Interviewer: The target is a Toprim domain-containing protein from Sphingomonadaceae, with this sequence: MLASFEPALLVAMRKAGAIAAIQRIFLDPSTADYTEKRVLGQAIGAAWTNGPPGKTIGICEGFETAAAYTSLTGIQAWATMGAKRFHQVDIPASVETVILLADNDAEGRRARERAAETYRRPGLAIETEWPPFRMNDWAQLLKR

The starting binder is a nanobody: EVQLVESGGGLVQAGGSLRLSCVASGIDISRIPMAWYRQPPGNERDWVATIRRSRTYYADSVKGRFTVSRDNAKNTLYLQMNSLEPEDTATYYCWDPPNAIWGQGTLVTVSS

The two are predicted to dock like this:
């Protein structure tokens, strides 16, 4: 048999309002654990978004963290869908402030440092905000 | 120990105004994001407004009618609510994400 059907979660990543890439998160049908992730299209510059940008946007690695931050604060947050892309979002000219919402672990701290340097430009304020306590990310607040 | 105490709720007719206060102790609210939430009777808590540093953010349902502010000298968060509608009836809470602390809440009832 040369073909099979595998369950996957599809996550659209947008650039300038248009879908630029899709991350496919394949799932084990017996356990529902993810088995691998594959990107179709151009992910560099793109992000998962939950609405149009305001003057302030947050940058997160995962879409759950981005959605949680927006639910908790009302501030739009975008997800890079990978730590290596944390510094690679095309930030619209209309944005005046970026909040780096990195995961609170060693990889996240390194990603934040890289992004703070990479996004630096005149007219853009770059800020950082860590989740409270020892939580790894903002999504953990919603599970409580 | 961190404590948040809301006050200023009450009964008001539609079209009226109220100002809610949240007095914080044990924490300096000027350096962290602070938010207002509300829980309508029989419903889940909904985000209302956030103040972070010098910027404010509002839910679409209250934008233009509510204003969040704070007085750093008094360590107090405010919510000015104007043009109140019956749908604004809820218990209002201030929220301190860094310490995962909710206040006790203050009830706002808007009659038609």
């Amino acid at each position: 048999m040369l073909a099979s059907f595998e369950p996957a979660l599809l996550v659209a990543m947008r650039k300038a309002g248009a879908i630029a890439a899709i991350q496919r998160i394949f799932l084990d049908p017996s356990t529902a654990d993810y088995t691998e992730k594959r990107v179709l299209g151009q992910a560099i510059g793109a992000a998962w978004t939950n609405g149009p940008p305001g003057k302030t946007i947050g940058i997160c690695e995962g879409f759950e963290t981005a959605a949680a931050y927006t639910s908790l604060t009302g501030i739009q947050a975008w997800a890079t869908m990978g730590a290596k892309r944390f510094h690679q979002v095309d930030i619209p000219a209309s944005v005046e402030t970026v909040i780096l919402l990195a995961d609170n672990d060693a990889e996240g701290r390194r990603a934040r440092e890289r992004a703070a340097e990479t996004y630096r430009r005149p007219g853009l304020a770059i800020e950082t905000e860590w989740p409270p306590f020892r939580m790894n990310d903002w999504a953990q607040l919603l599970k409580r | 120990e961190v404590q948040l105490v809301e006050s200023g709720g009450g009964l008001v007719q539609a079209g009226g105004s109220l100002r809610l206060s949240c007095v914080a102790s044990g924490i300096d609210i000027s350096r962290i994001p602070m938010a207002w939430y509300r829980q309508p009777p029989g419903n889940e808590r909904d985000w209302v407004a956030t103040i972070r540093r010098s910027r404010t953010y509002y839910a679409d349902s209250v934008k233009g009618r509510f204003t969040v502010s704070r007085d750093n000298a008094k360590n107090t968060l405010y919510l000015q609510m104007n043009s109140l509608e019956p749908e604004d009836t809820a218990t209002y809470y201030c929220w301190d994400p860094p310490n995962a602390i909710w206040g006790q809440g203050t009830l706002v009832t808007v009659s038609s």

Numbering along each chain sequentially, without an antibody scheme, how does it sit?

Designer: The structures and binding effects here are all computed, and only experiments could confirm them. In the nanobody's CDR2, Arg52, Arg53 and Arg55 form salt bridges with the target's Glu127, and Arg52 also pairs with Glu129. Tyr57 lies against the target's Thr56 and Ile75, while framework Trp47 and CDR2 Thr50 hydrogen-bond to its Thr73 backbone. CDR1 contributes Pro33 against Glu129. In CDR3, Pro98 and Asn99 rest on the target's Pro132 and Phe133.

Interviewer: What happens with the binder replacements P33E and Y57V?

Designer: The pair is predicted to impair binding. Glutamate would put a negative charge beside the target's Glu129, and valine lacks the ring and hydroxyl that meet Thr56. No reliable pose emerges, so these explanations are inferred from the old contacts.

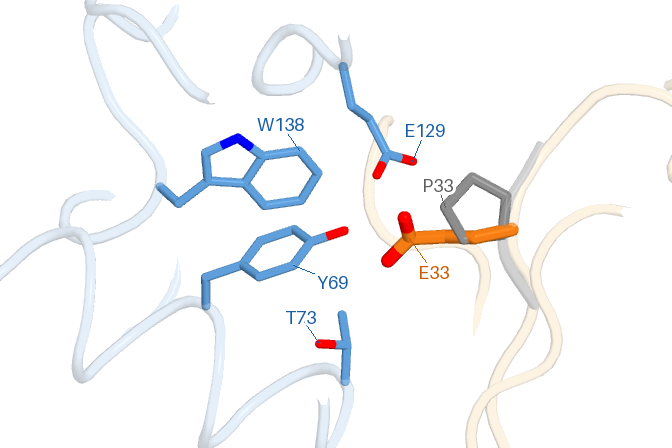
P33E near the target's Glu129 and Trp138, with the old side chain gray, the new one orange and target residues blue. Here and below, any dashes link polar atoms that lie close in one sampled model; the description keeps to bonds found in a majority of the models.

Interviewer: And T50D with P98E?

Designer: That variant is expected to be a weaker binder, and its placement is uncertain. Aspartate may be a poor partner for the target backbone at Thr73, while glutamate puts charge against nonpolar Pro132.

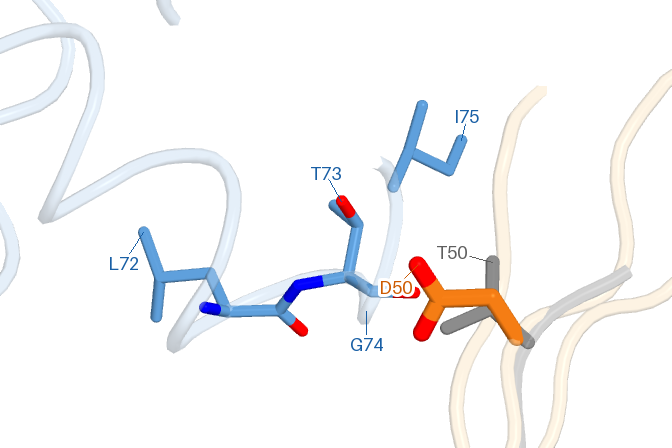
T50D beside the target's Thr73 and Gly74.

Interviewer: What about smaller side chains, Y57G and P98A?

Designer: They are predicted to impair binding, with no dependable pose. Glycine leaves nothing to cover the target's Thr56 and Ile75, and alanine gives up the proline ring that meets Pro132. Both could also loosen their loops.

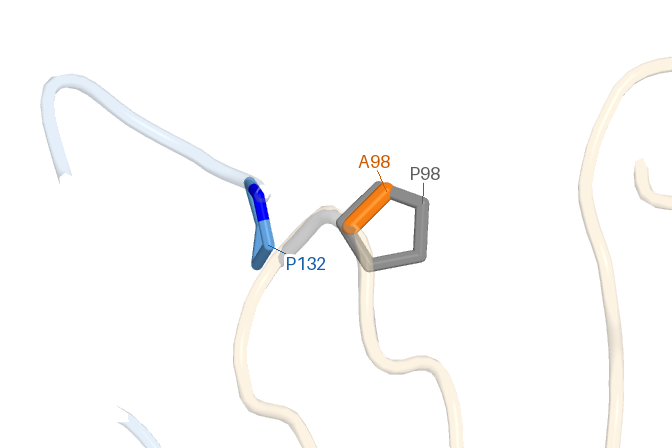
P98A next to the target's Pro132.

Interviewer: Suppose the step is R53K and Y57F.

Designer: Predicted binding stays about the same. Lys53 still touches the target's Glu127 but loses the salt bridge. Phe57 keeps the packing on Thr56 and Ile75 without the hydrogen bond. This suggests that the ring matters more than its hydroxyl. Neither replacement is kept.

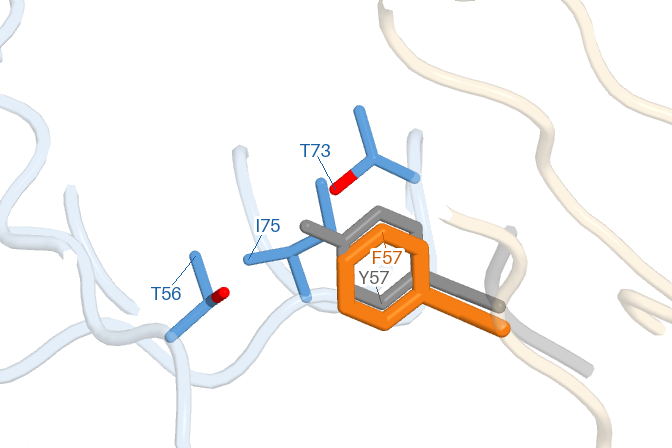
Y57F against the target's Thr56 and Ile75.

Interviewer: How do R53L and R55I fare?

Designer: We would expect a weaker binder. Both arginines pair with the target's Glu127, and hydrocarbon side chains cannot balance that charge. Losing them together may explain why no clear binding arrangement appears.

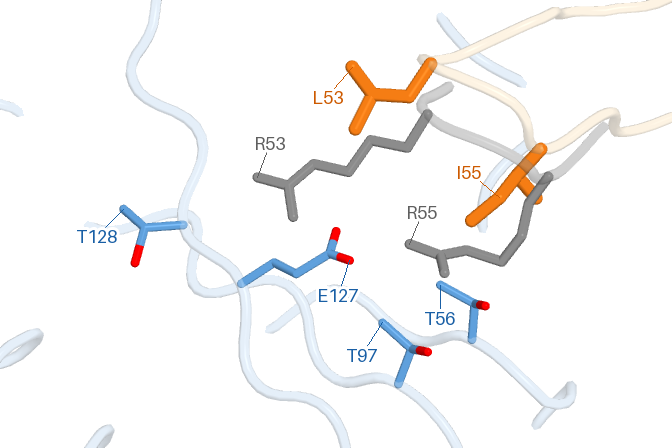
R55I and R53L near the target's Thr97 and Glu127.

Interviewer: What does Y57N do alongside P98I?

Designer: This step is predicted to impair binding. Asparagine can hydrogen-bond but offers little nonpolar surface to the target's Ile75. Isoleucine could suit Pro132, yet may reshape CDR3. Without a trustworthy pose, their effects can't be separated.

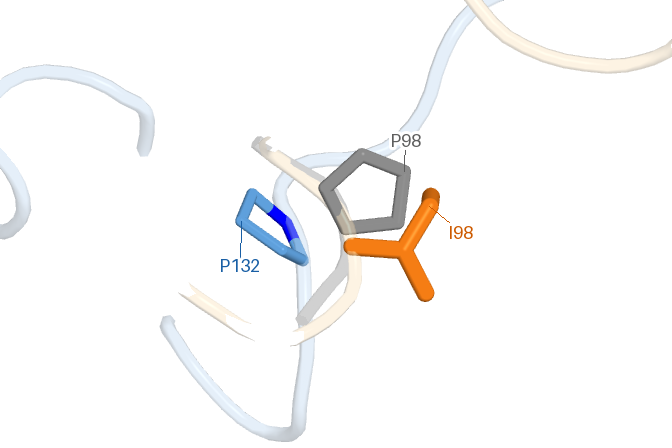
P98I beside the target's Pro132.

Interviewer: And T50G with A100V?

Designer: The result is expected to be a weaker binder, again with unresolved placement. The binder's Ala100 has no steady contact to lose, whereas Thr50 packs and hydrogen-bonds at the target's Thr73. I suspect the glycine, though valine could also disturb CDR3.

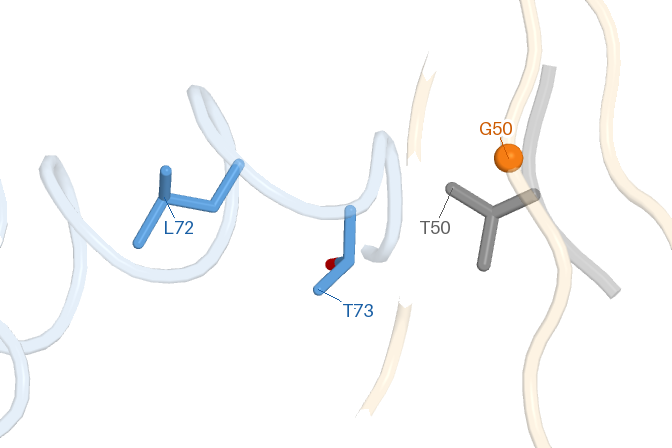
T50G near the target's Leu72 and Thr73.

Interviewer: Take R52L and Y57E.

Designer: Together they are predicted to impair binding, and the pose becomes unreliable. Leucine might preserve Arg52's packing on the target's Ile99, but cannot pair with Glu127 or Glu129. Glutamate swaps the ring over Ile75 for a charge near an already acidic patch.

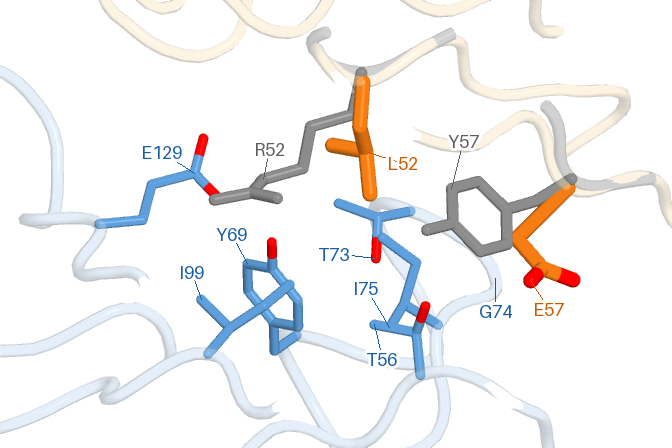
R52L and Y57E among the target's Thr56, Ile75, Ile99 and Glu129.

Interviewer: What comes of P33A and P97E?

Designer: A weaker binder is expected, with no settled pose. The binder's Pro33 touches the target's Glu129, but Pro97 has no steady partner, so the contacts explain little. Removing both prolines may make the loops too flexible.

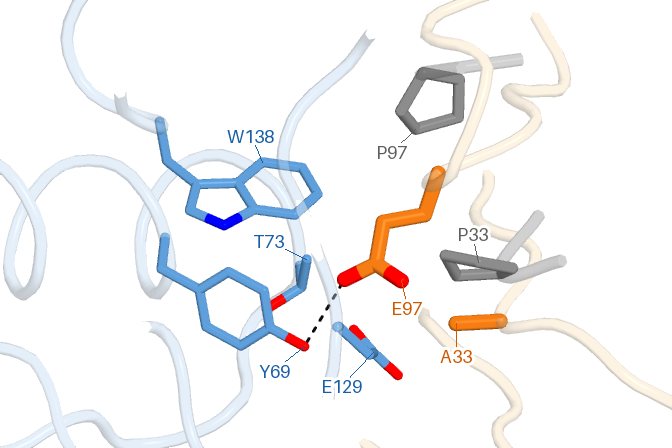
P97E and P33A near the target's Thr73, Glu129 and Trp138.

Interviewer: How about R52D with R53N?

Designer: The calculation predicts impaired binding and cannot place the nanobody reliably. Aspartate reverses the charge facing the target's Glu127 and Glu129, and asparagine neutralizes its neighbor. Attraction plausibly turns into repulsion.

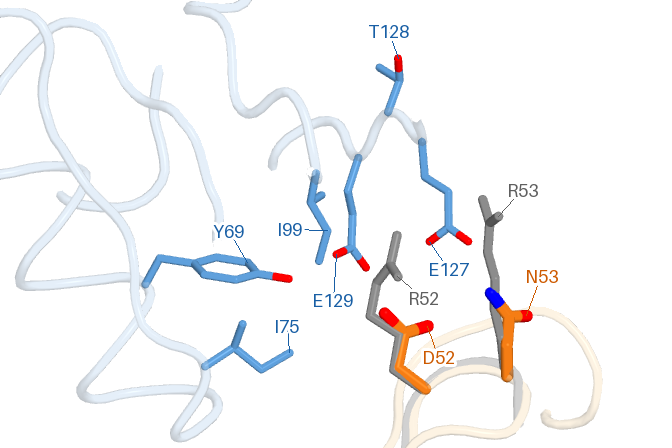
R52D and R53N by the target's Glu127 and Glu129.

Interviewer: And Y57Q with P97A?

Designer: This one is expected to bind more weakly, with its orientation in doubt. Glutamine lacks the broad face that tyrosine lays on the target's Thr56 and Ile75. Alanine removes no steady contact, although it may relax CDR3.

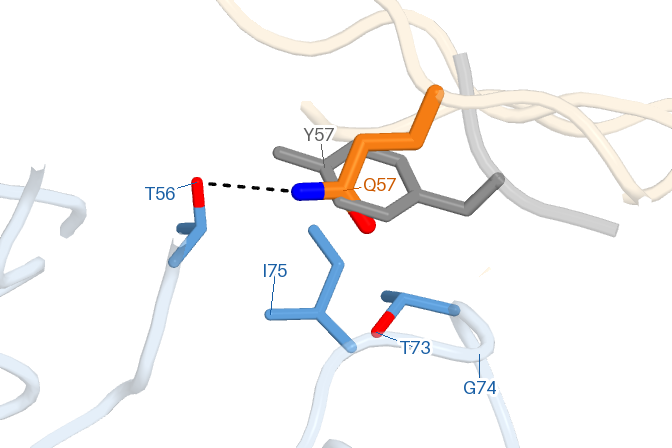
Y57Q next to the target's Thr56 and Ile75.

Interviewer: What if we take R52E and Y57P?

Designer: Binding is predicted to suffer, and no convincing pose forms. Glutamate would face the target's Glu127 and Glu129 with a like charge. Proline removes the aromatic contact with Ile75 and may distort the binder's backbone.

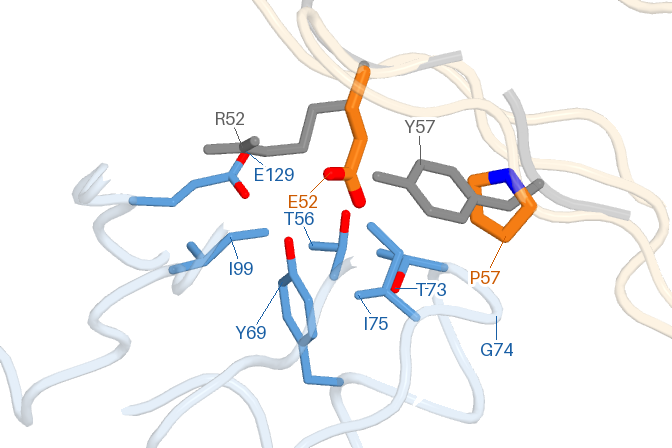
R52E and Y57P near the target's Thr56, Ile75 and Glu129.

Interviewer: Then R52K and P97M?

Designer: That is expected to be a weaker binder, also without a reliable pose. Lysine retains the charge, but arginine's broad, flat tip may be needed to span the target's Glu127 and Glu129. Methionine in CDR3 could instead be responsible.

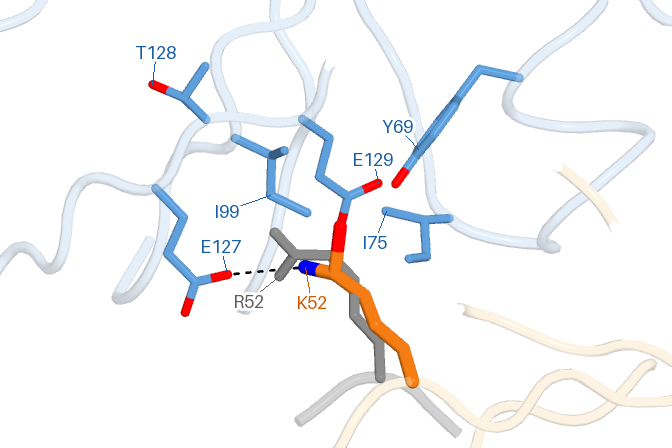
R52K near the target's Ile99, Glu127 and Glu129.

Interviewer: What do R55S and P98K do?

Designer: They are predicted to improve binding. Ser55 gives up arginine's salt bridge to the target's Glu127 and its packing on Thr97. Lys98 keeps the Pro132 contact, reaches Trp138 and hydrogen-bonds to the Trp130 backbone. Elsewhere, the binder's Thr50 shifts its packing from Thr73 to Ile75, Pro97 meets Thr73, and Asn99 leaves Phe133. Lysine's reach may outweigh the losses, but it isn't tested alone. Both replacements enter the current lead.

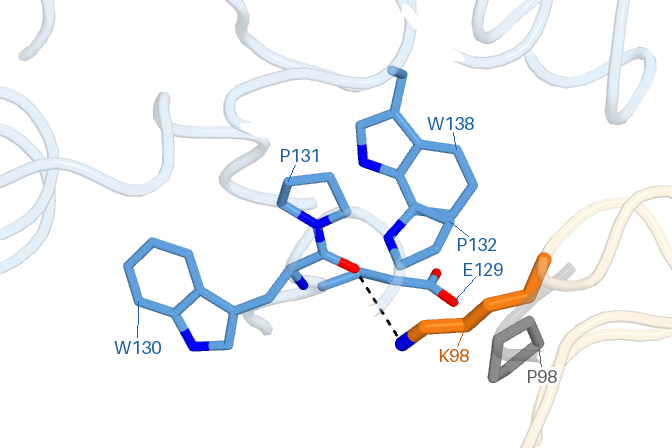
P98K beside the target's Trp130, Pro132 and Trp138.

Interviewer: On that lead, what about Y57F and K98R?

Designer: The variant is expected to be a stronger binder, and becomes the current lead. Phe57 packs on the target's Thr56 and Ile75, again without the hydrogen bond. Arg98 retains the Trp130 backbone bond and Pro132 contact, but leaves Trp138. With nothing added, the contacts don't explain the predicted gain.

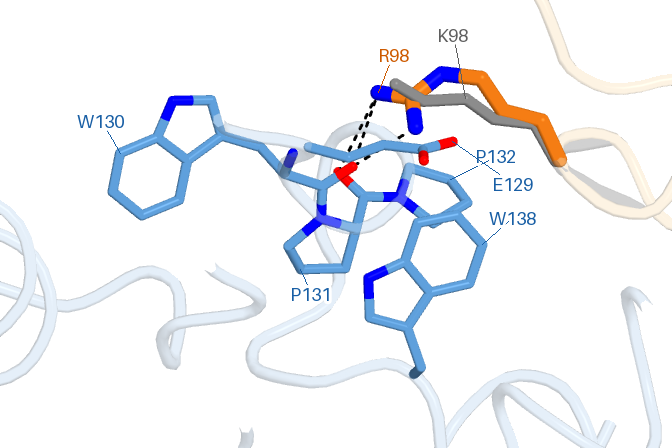
K98R near the target's Trp130, Pro132 and Trp138.

Interviewer: And P33T with P97L?

Designer: Binding is predicted to be essentially unchanged. Thr33 hydrogen-bonds to the target's Glu129 where proline simply packed. Leu97 keeps Thr73 and trades Leu72 for Trp138. However, the binder's Thr50 leaves Ile75, and its Trp95 and Arg98 lose their bonds to the Leu72 and Trp130 backbones. Gains and losses may cancel, and the current lead stays.

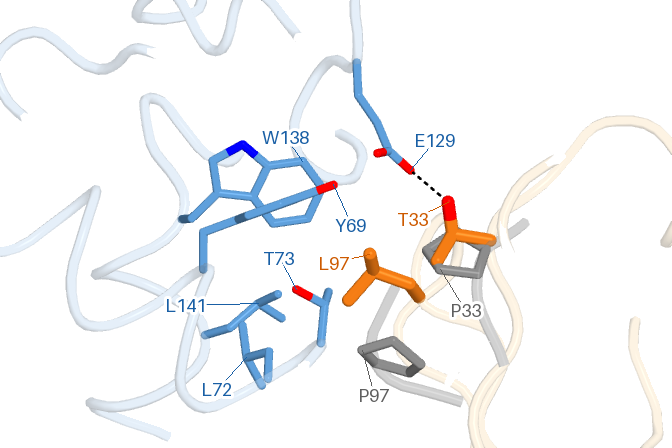
P97L and P33T near the target's Thr73, Glu129 and Trp138.

Interviewer: What if P97L comes with A100D instead?

Designer: That combination is predicted to improve binding. Leu97 again lies on the target's Thr73 and Trp138. Where Ala100 only grazes Leu141, Asp100 packs against Leu141 and Pro132 and forms a salt bridge with Arg144. The binder's Arg52 gains packing on Glu129, and Trp95 on Leu141. In exchange, Tyr37 and Trp95 lose bonds to the target backbone at Ser71 and Leu72, and Thr50 leaves Ile75.

Since P97L brings no net gain with P33T, the new charge pair is a likely contributor, though it is never isolated. Both replacements join the current lead.

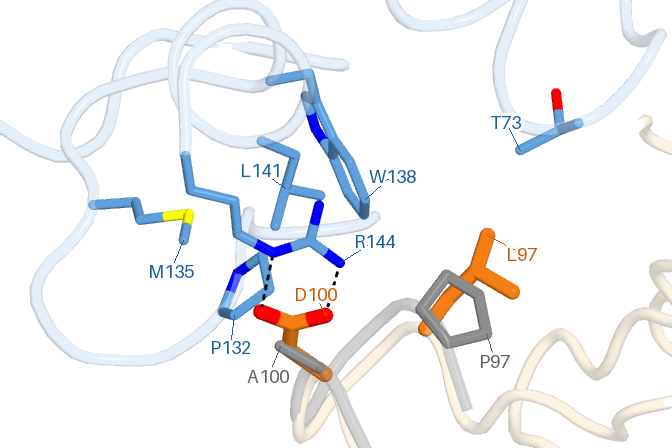
P97L and A100D among the target's Thr73, Pro132, Trp138, Leu141 and Arg144.

Interviewer: How about R98K and N99Y?

Designer: No real change in binding is predicted. By now Arg98 only brushes the target's Pro132, and lysine does likewise. Neither asparagine nor tyrosine at binder position 99 finds a steady partner. The current lead is retained.

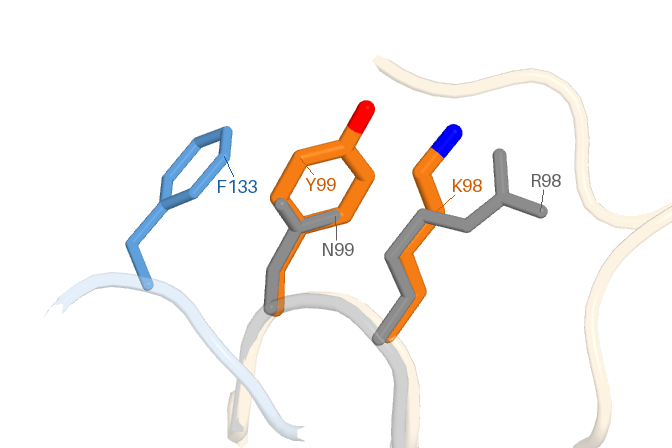
R98K and N99Y near the target's Phe133.

Interviewer: Which design comes out best overall?

Designer: The one carrying R55S, Y57F, P97L, P98R and A100D relative to the start. It is expected to be a far stronger binder, although confidence in its modelled interface is moderate. Its sequence is: EVQLVESGGGLVQAGGSLRLSCVASGIDISRIPMAWYRQPPGNERDWVATIRRSSTFYADSVKGRFTVSRDNAKNTLYLQMNSLEPEDTATYYCWDLRNDIWGQGTLVTVSS

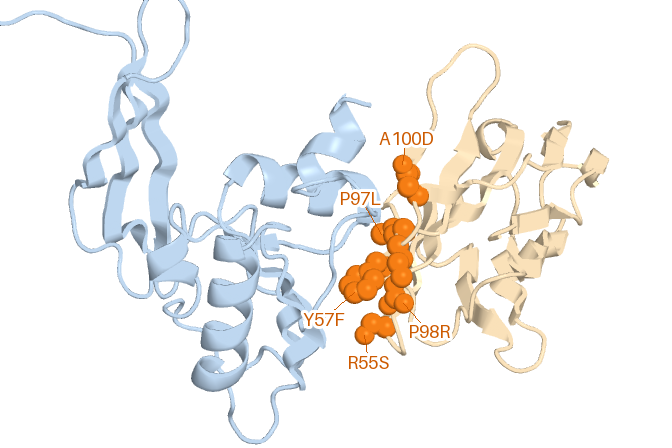
The final complex, with the target pale blue, the binder pale orange and the side chains that differ from the start as orange spheres.

Interviewer: So what does this target want from a binder?

Designer: The predictions favor positive charge facing its Glu127 and Glu129, supplied by the binder's Arg52 and Arg53. Lysine appears tolerable at 53, and Arg55 can be spared, at least alongside P98K. They favor an aromatic ring at binder position 57, over the target's Thr56 and Ile75, with no need for a hydroxyl. The binder's Tyr37, Trp47 and Thr50 hydrogen-bond to the target backbone at Leu72 and Thr73.

In CDR3, they favor hydrophobic Trp95 and Leu97 against the helical surface of Leu72, Thr73, Trp138 and Leu141, plus aspartate at 100 opposite Arg144. Lysine or arginine fits at 98, although that position ends up making little contact.

They argue against replacing Arg52 or Thr50, losing the ring at 57, stripping the charge from 53 and 55 together, or placing acids beside the target's glutamates. Every step pairs replacements, so each of these position-level lessons remains an inference.